The target is an HPt (histidine phosphotransfer) domain-containing protein from a Planctomycetota bacterium. Its site is mostly helical, with hydrophobic side chains bordered by polar and largely acidic ones.

Target sequence: MTPLASGHPSEELRMNWSPETLAKPDTSTLEEIFDLKDEGDKEVLRELYQQLLEDGPLHVGELVHAMQKGELDEVDRISHRLKSSFGNLGFVAASALCNEIMRSARAGELDEAEEFVQHLEEAGEALVRGIATFLTTL

The starting design, a 64-residue minibinder: VRSRRRRAERKERLRRQLLPIIGDPGLSPRKRKFAIVILDFLDFTTDEDSSVDAIERFIEYLQA

Co-folded model of the target and the binder:
Amino acid sequence: MTPLASGHPSEELRMNWSPETLAKPDTSTLEEIFDLKDEGDKEVLRELYQQLLEDGPLHVGELVHAMQKGELDEVDRISHRLKSSFGNLGFVAASALCNEIMRSARAGELDEAEEFVQHLEEAGEALVRGIATFLTTL
Amino acid sequence: VRSRRRRAERKERLRRQLLPIIGDPGLSPRKRKFAIVILDFLDFTTDEDSSVDAIERFIEYLQA
């Protein structure tokens, strides 16, 4: 289905790296860790979401900067941190995108890593809104 | 030296509290995942005292 590996690969065209998809929390995944009917768990979750709102944009900015400089070890480290935080808080698609950044950086695939980082950067505003919106329901 | 080293030492102390909790065979799988999330956020946060204070409260909550 992907005739060529360069340019606009079919994988990119059919992937759900859109800001809307990335910013969608998955409550099923979240309930594996937190009981959303328990007030104590909800209080912890609110604070974790608040920390993601505050520090997440800083880490994404650092990731973009490292990518621009081709510092792949730093890209790997930052993307791994973001992958864990997004995954733990139910942003499964954003976590998967960070995993692809991590994988491509480790493989030395600079053009691919840069493209994945661009998708994450472009979704920044939607992610902030998605995190903030879900936080209001807690 | 005291402020930055004190923060690093405080985080290391909390990490040492979390690791035995995570390794406790009597801990439910859900609580173990919860403890791992706390550990991940200890490494994630860039804010100093307020974020570390929150992590400390999370550990106390987990053990309650």

All structures here are predicted, and every change in binding is a computed judgment of those structures, not a measurement.

## Design 1

What does F58L, in the binder's third helix, do to binding?

Prediction: Predicted binding is weaker. Leucine lies against target Val44, Glu47 and Leu48, as phenylalanine does. Elsewhere, binder Ala54 meets target Glu47 and binder Thr46 loses a hydrogen bond to target Asp55, but the contacts give no clear cause.

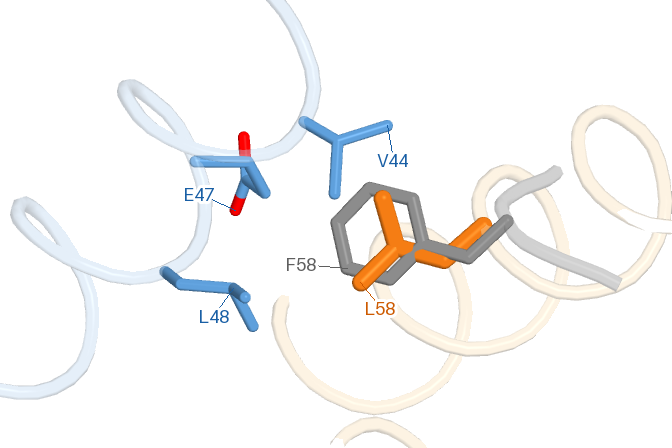
F58L, with the old side chain gray, the new one orange, and target Val44, Glu47 and Leu48 blue. Throughout, dashed lines are the polar contacts of just the one model drawn; the text counts only contacts that most of the models share.

## Design 2

How does V37A/F41M/S51Y/R57I compare with the start?

Prediction: It scores far below, with no reliable placement on the target. In the start, binder Phe41 sits against target Leu48 and Leu89, and binder Arg57 forms a salt bridge with target Glu47. Isoleucine cannot supply that charge, though any of the mutations may contribute.

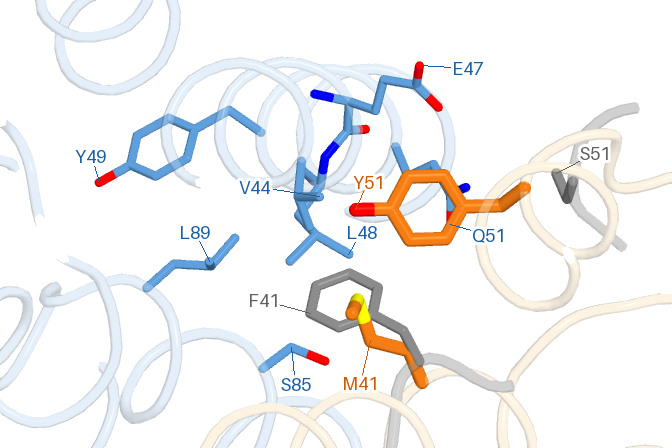
F41M and S51Y laid onto the earlier pose, near target Glu47, Leu48, Gln51 and Leu89.

## Design 3

What follows from F34D/D43N/F44A/R57L?

Prediction: Predicted affinity falls sharply, and the binding arrangement is uncertain. Beforehand, binder Phe34 covers target Ile33, Phe34 and Val44, while binder Phe44 nestles among target Leu52, His59 and Arg81. Removing both rings from the second helix plausibly costs buried hydrophobic surface, and the charge facing target Glu47 goes too.

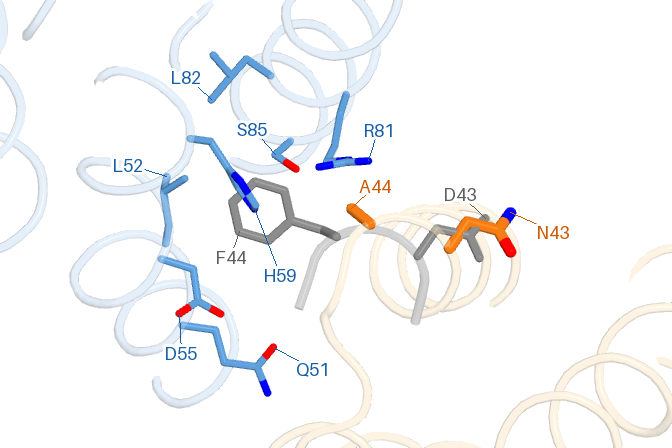
F44A and D43N laid onto the earlier pose, near target Leu52, Asp55, His59 and Arg81.

## Design 4

Where does R30W/T45Q/D47E/Y61R land?

Prediction: It brings a large predicted loss, without a dependable model of the complex. In the start, binder Arg30 hydrogen-bonds to the backbone of target Glu31 and Phe34, and binder Tyr61 to target Asp38 and Asp41. Disturbing these bonds may matter, as may lengthening an acid near target Asp55.

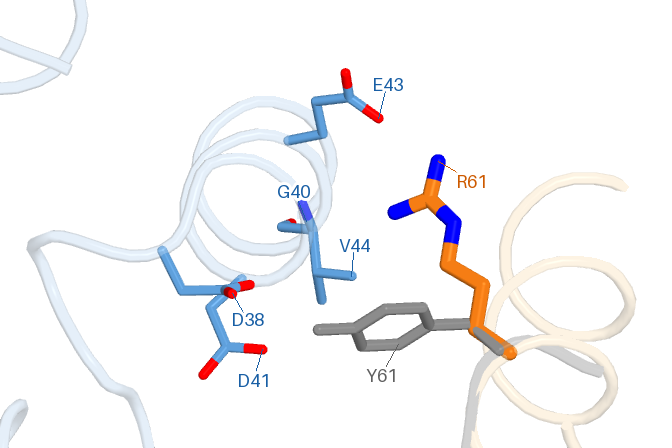
Y61R beside target Asp38, Gly40, Asp41 and Val44.

## Design 5

What happens with A54M, in the third helix?

Prediction: Predicted affinity rises. Alanine only grazes target Glu47 and Gln51, whereas methionine rests against both, probably covering the carbon portions of these polar side chains. Although binder Thr46 loses a hydrogen bond to target Asp55, this becomes the best design so far, and A54M is carried forward.

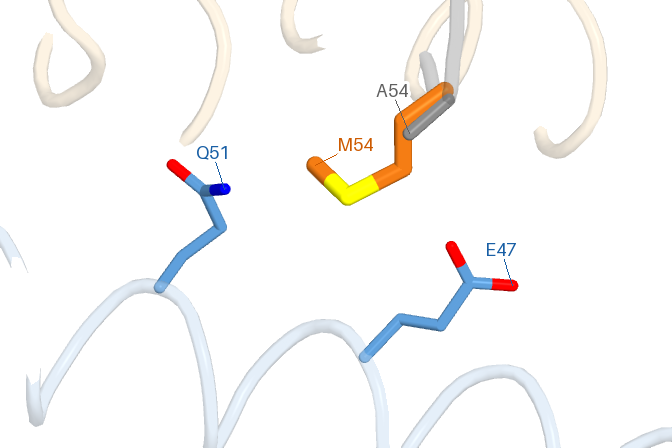
A54M beside target Glu47 and Gln51.

## Design 6

On that background, how does K33R/F34P/D40Y/Y61Q fare?

Prediction: Predicted binding is about unchanged, and the mutations are not kept. The binder shifts, its Tyr40 hydrogen-bonding to target Ser85 and the Arg81 backbone instead of Asn88. Binder Arg33 trades a salt bridge with target Glu32 for a backbone bond. Binder positions 34 and 61 leave target Val44, but binder Ile38 now reaches it, so the changes may offset each other.

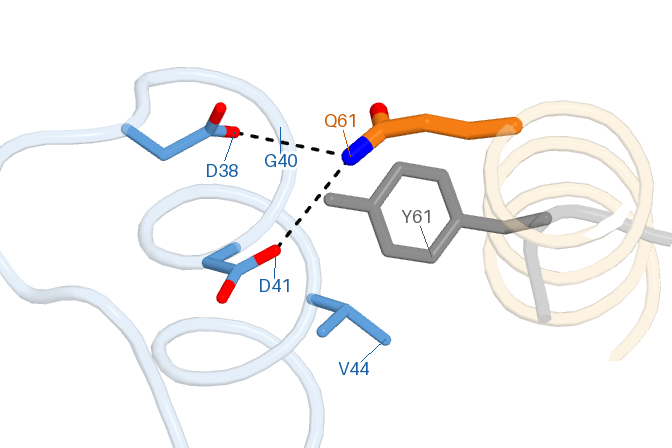
Y61Q beside target Asp38, Gly40, Asp41 and Val44.

## Design 7

What is the effect of R30K/D43A/F44E/M54V?

Prediction: The design is far inferior by the score. Binder Glu44 forms a salt bridge with target Arg81 but gives up the ring's contacts with target Leu52, Asp55, His59 and Ser85. Binder Val54 also falls short of target Gln51. The new charge pair seems a poor exchange for that packing.

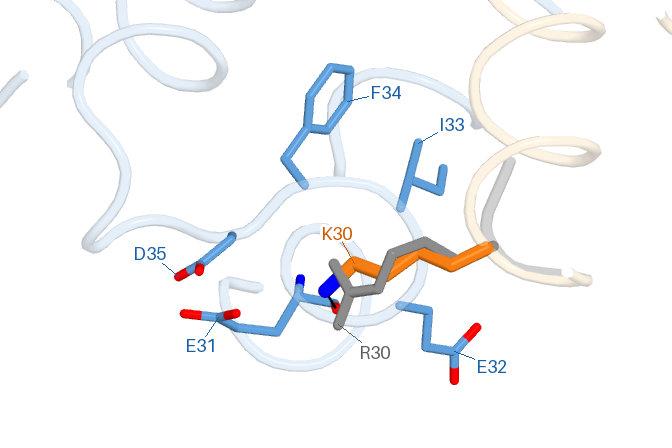
R30K beside target Glu31, Glu32, Ile33 and Phe34.

## Design 8

How does R30Y/T46E/M54S/F58A compare with the best design so far?

Prediction: Predicted binding is much weaker. Binder Tyr30 lacks arginine's hydrogen bonds to the target backbone, and binder Ala58 touches only target Val44. Glu46, in the binder's loop, sits close to target Glu62, where like charges probably repel. No single cause is isolated.

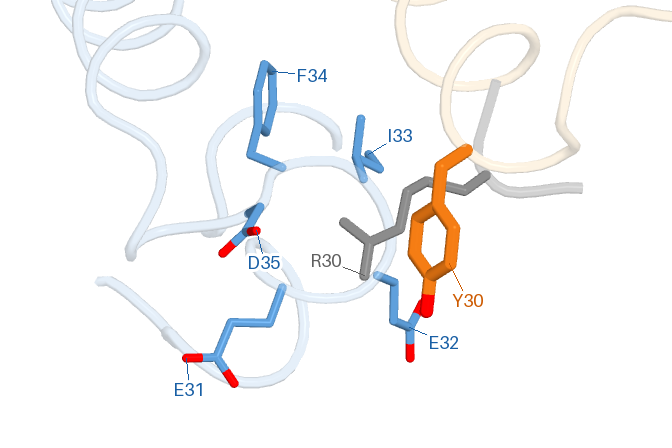
R30Y beside target Glu31, Ile33, Phe34 and Asp35.

## Design 9

What does F41L do on its own?

Prediction: It scores about level and is not retained. In the second helix, leucine keeps contact with target Leu48 but lets go of Gln51, Ser85 and Leu89. The ring's wider reach therefore appears dispensable here.

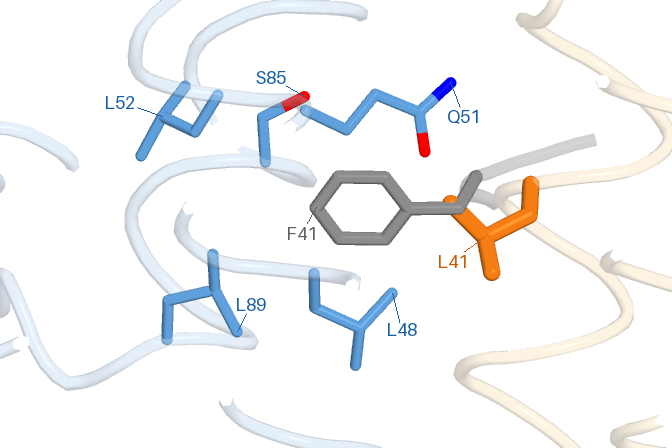
F41L beside target Leu48, Gln51, Ser85 and Leu89.

## Design 10

What comes of V37A/T45M/T46R/Y61H?

Prediction: There is a predicted gain, and all four mutations are carried forward. Binder Arg46 keeps the backbone hydrogen bond to target Asp55 and now lies along target Asp55 and Leu58, where its positive charge may suit the acidic surroundings. Binder His61 still bonds to target Asp41, though no longer to Asp38, and binder Ala37 loses target Ile33. The credit belongs to the set.

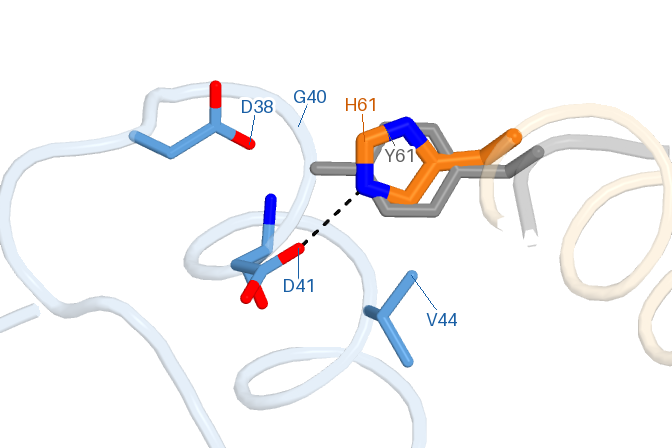
Y61H beside target Asp38, Gly40, Asp41 and Val44.

## Design 11

Which way does F34M/I38M/R57K/F58A move binding?

Prediction: Predicted affinity falls. Binder Met38 gains contact with target Val44 and Leu48, but binder Met34 leaves that valine, and binder Ala58 leaves target Glu47 and Leu48. Binder Lys57 does not keep the salt bridge to target Glu47, suggesting that arginine's reach matters as well as its charge.

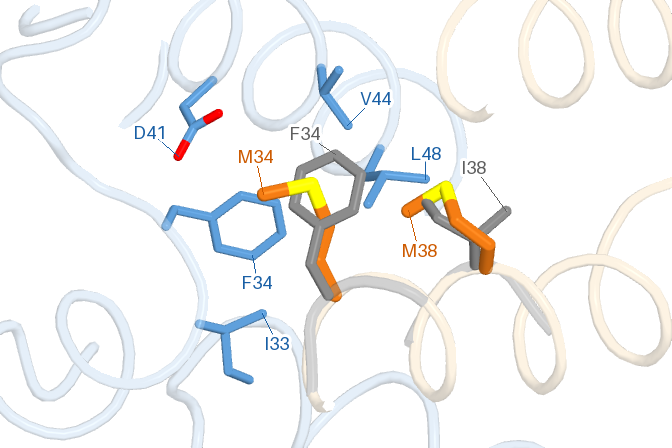
F34M and I38M beside target Ile33, Phe34, Val44 and Leu48.

## Design 12

How does K33Y/F34A/F41E/R46F perform?

Prediction: It scores far below the best design so far, and no convincing complex emerges. The mutations remove positive charges beside target Glu32 and Asp55, take a ring away from target Phe34 and Val44, and put an acid where the binder meets target Leu48. Each could plausibly hurt.

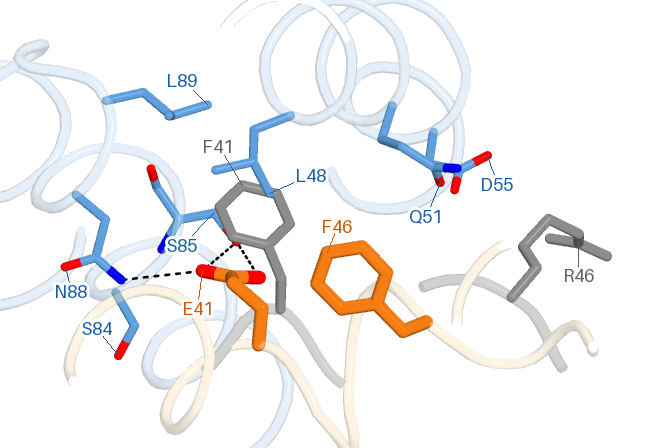
F41E and R46F with target Leu48, Gln51, Asp55 and Leu89.

## Design 13

What should we expect from F34Y/F44Y/R46K/F58T?

Prediction: The predicted loss is large. Binder Tyr44 holds on to target Arg81 alone, perhaps because its hydroxyl fits poorly where phenylalanine sits. Binder Lys46 also loses target Leu58, and binder Thr58 loses target Glu47 and Leu48, so the blame may be shared.

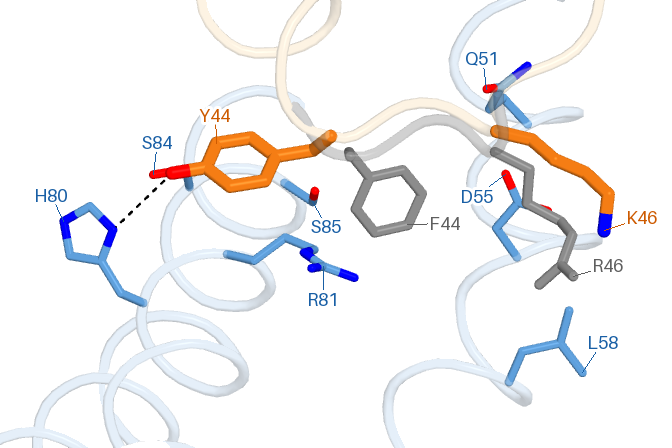
F44Y and R46K beside target Gln51, Asp55, Leu58 and Arg81.

## Design 14

Where does D40S/F41I/D43V/M45W stand?

Prediction: It is greatly inferior by the score. Binder Trp45 spreads over target Gln51, Leu52, Asp55, His59 and Ser85, while binder Phe44 loses target Leu52 and Asp55, suggesting that the neighbors compete for space. Binder Ser40 also lacks aspartate's hydrogen bond to target Asn88.

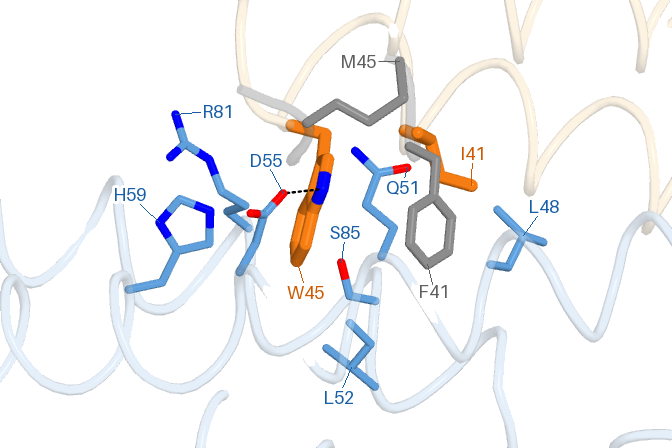
M45W and F41I beside target Leu48, Gln51, Leu52, Asp55 and His59.

## Design 15

What results from A37E/D40T/D43N/F44L, all in the second helix?

Prediction: Predicted binding is far weaker, and the binder cannot be placed with confidence. Leucine may fill the space between target Leu52, His59 and Arg81 less well than a ring. Binder positions 37 and 40, both previously touching target Asn88, change too, leaving the cause open.

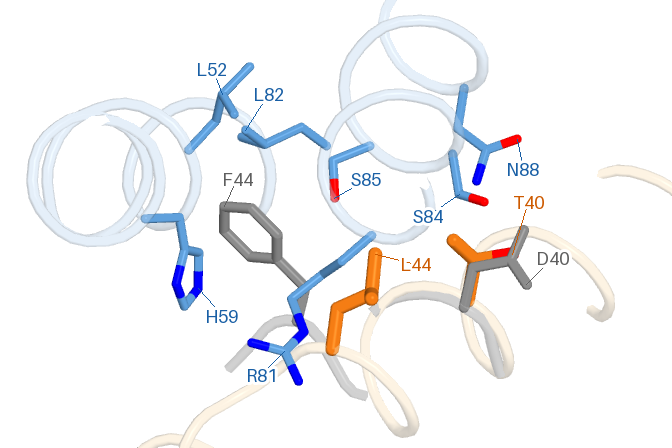
F44L and D40T laid onto the earlier pose, near target Leu52, His59, Arg81 and Asn88.

## Design 16

How does S3T/F41M/F58A/A64S fare?

Prediction: Predicted binding is stronger, and the mutations are kept. Binder Met41 retains target Leu48 and Gln51, binder Ala58 retains only target Val44, and binder Thr3 and Ser64 make no lasting contact. Meanwhile, binder Ile38 reaches target Leu48, and binder Phe44 adds target Gly56 and Leu82. Smaller side chains may let the binder settle closer in this combination, although F41M and F58A each also appear in lower-scoring designs.

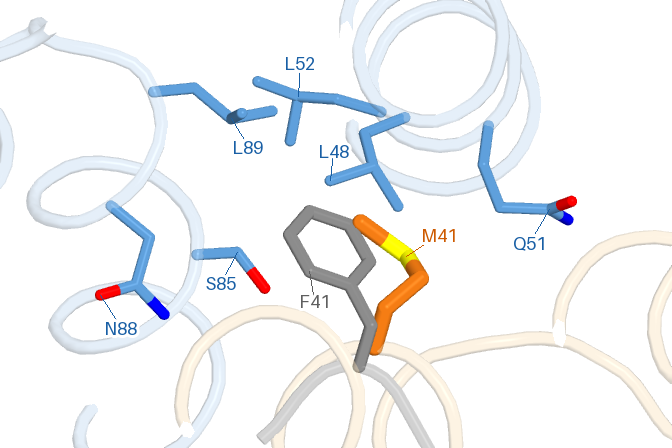
F41M beside target Leu48, Gln51, Ser85 and Leu89.

## The resulting binder

Design 16 is the best overall. It carries S3T/V37A/F41M/T45M/T46R/A54M/F58A/Y61H/A64S, scores far above the start, and has a confidently predicted interface.

Its sequence: VRTRRRRAERKERLRRQLLPIIGDPGLSPRKRKFAIAILDMLDFMRDEDSSVDMIERAIEHLQS

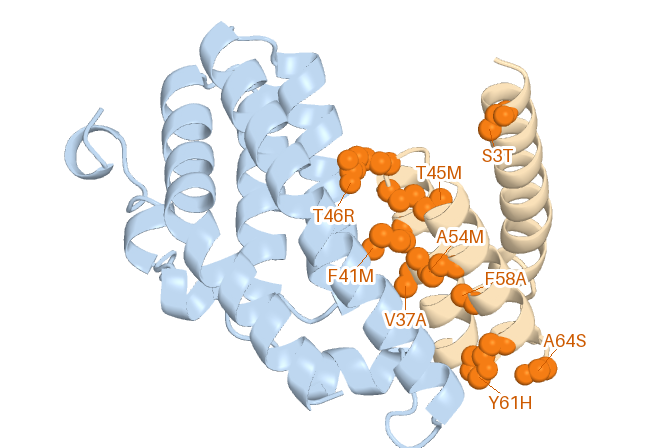
The final complex, with the target pale blue, the binder pale orange, and side chains that differ from the start as orange spheres.

The predictions favor a hydrophobic center, with binder Phe44 seated among target Leu52, His59, Arg81 and Leu82. Binder Phe34, Ile38, Met41 and Met54 cover the patch around target Val44 and Leu48, and A54M is the only predicted gain traced to a single mutation. Binder position 41 accepts leucine or methionine, while the preferred size at 58 seems to depend on context.

Around that center, they favor binder Arg30, Lys33, Arg46 and Arg57 facing target Asp35, Glu32, Asp55 and Glu47, respectively, with hydrogen bonds from binder Asp40 to target Asn88 and binder His61 to target Asp41. On the evidence of combined mutations, they disfavor replacing binder Phe44, Arg30 or Arg57, putting tryptophan at binder position 45, or placing acids at binder positions 34, 41 or 46.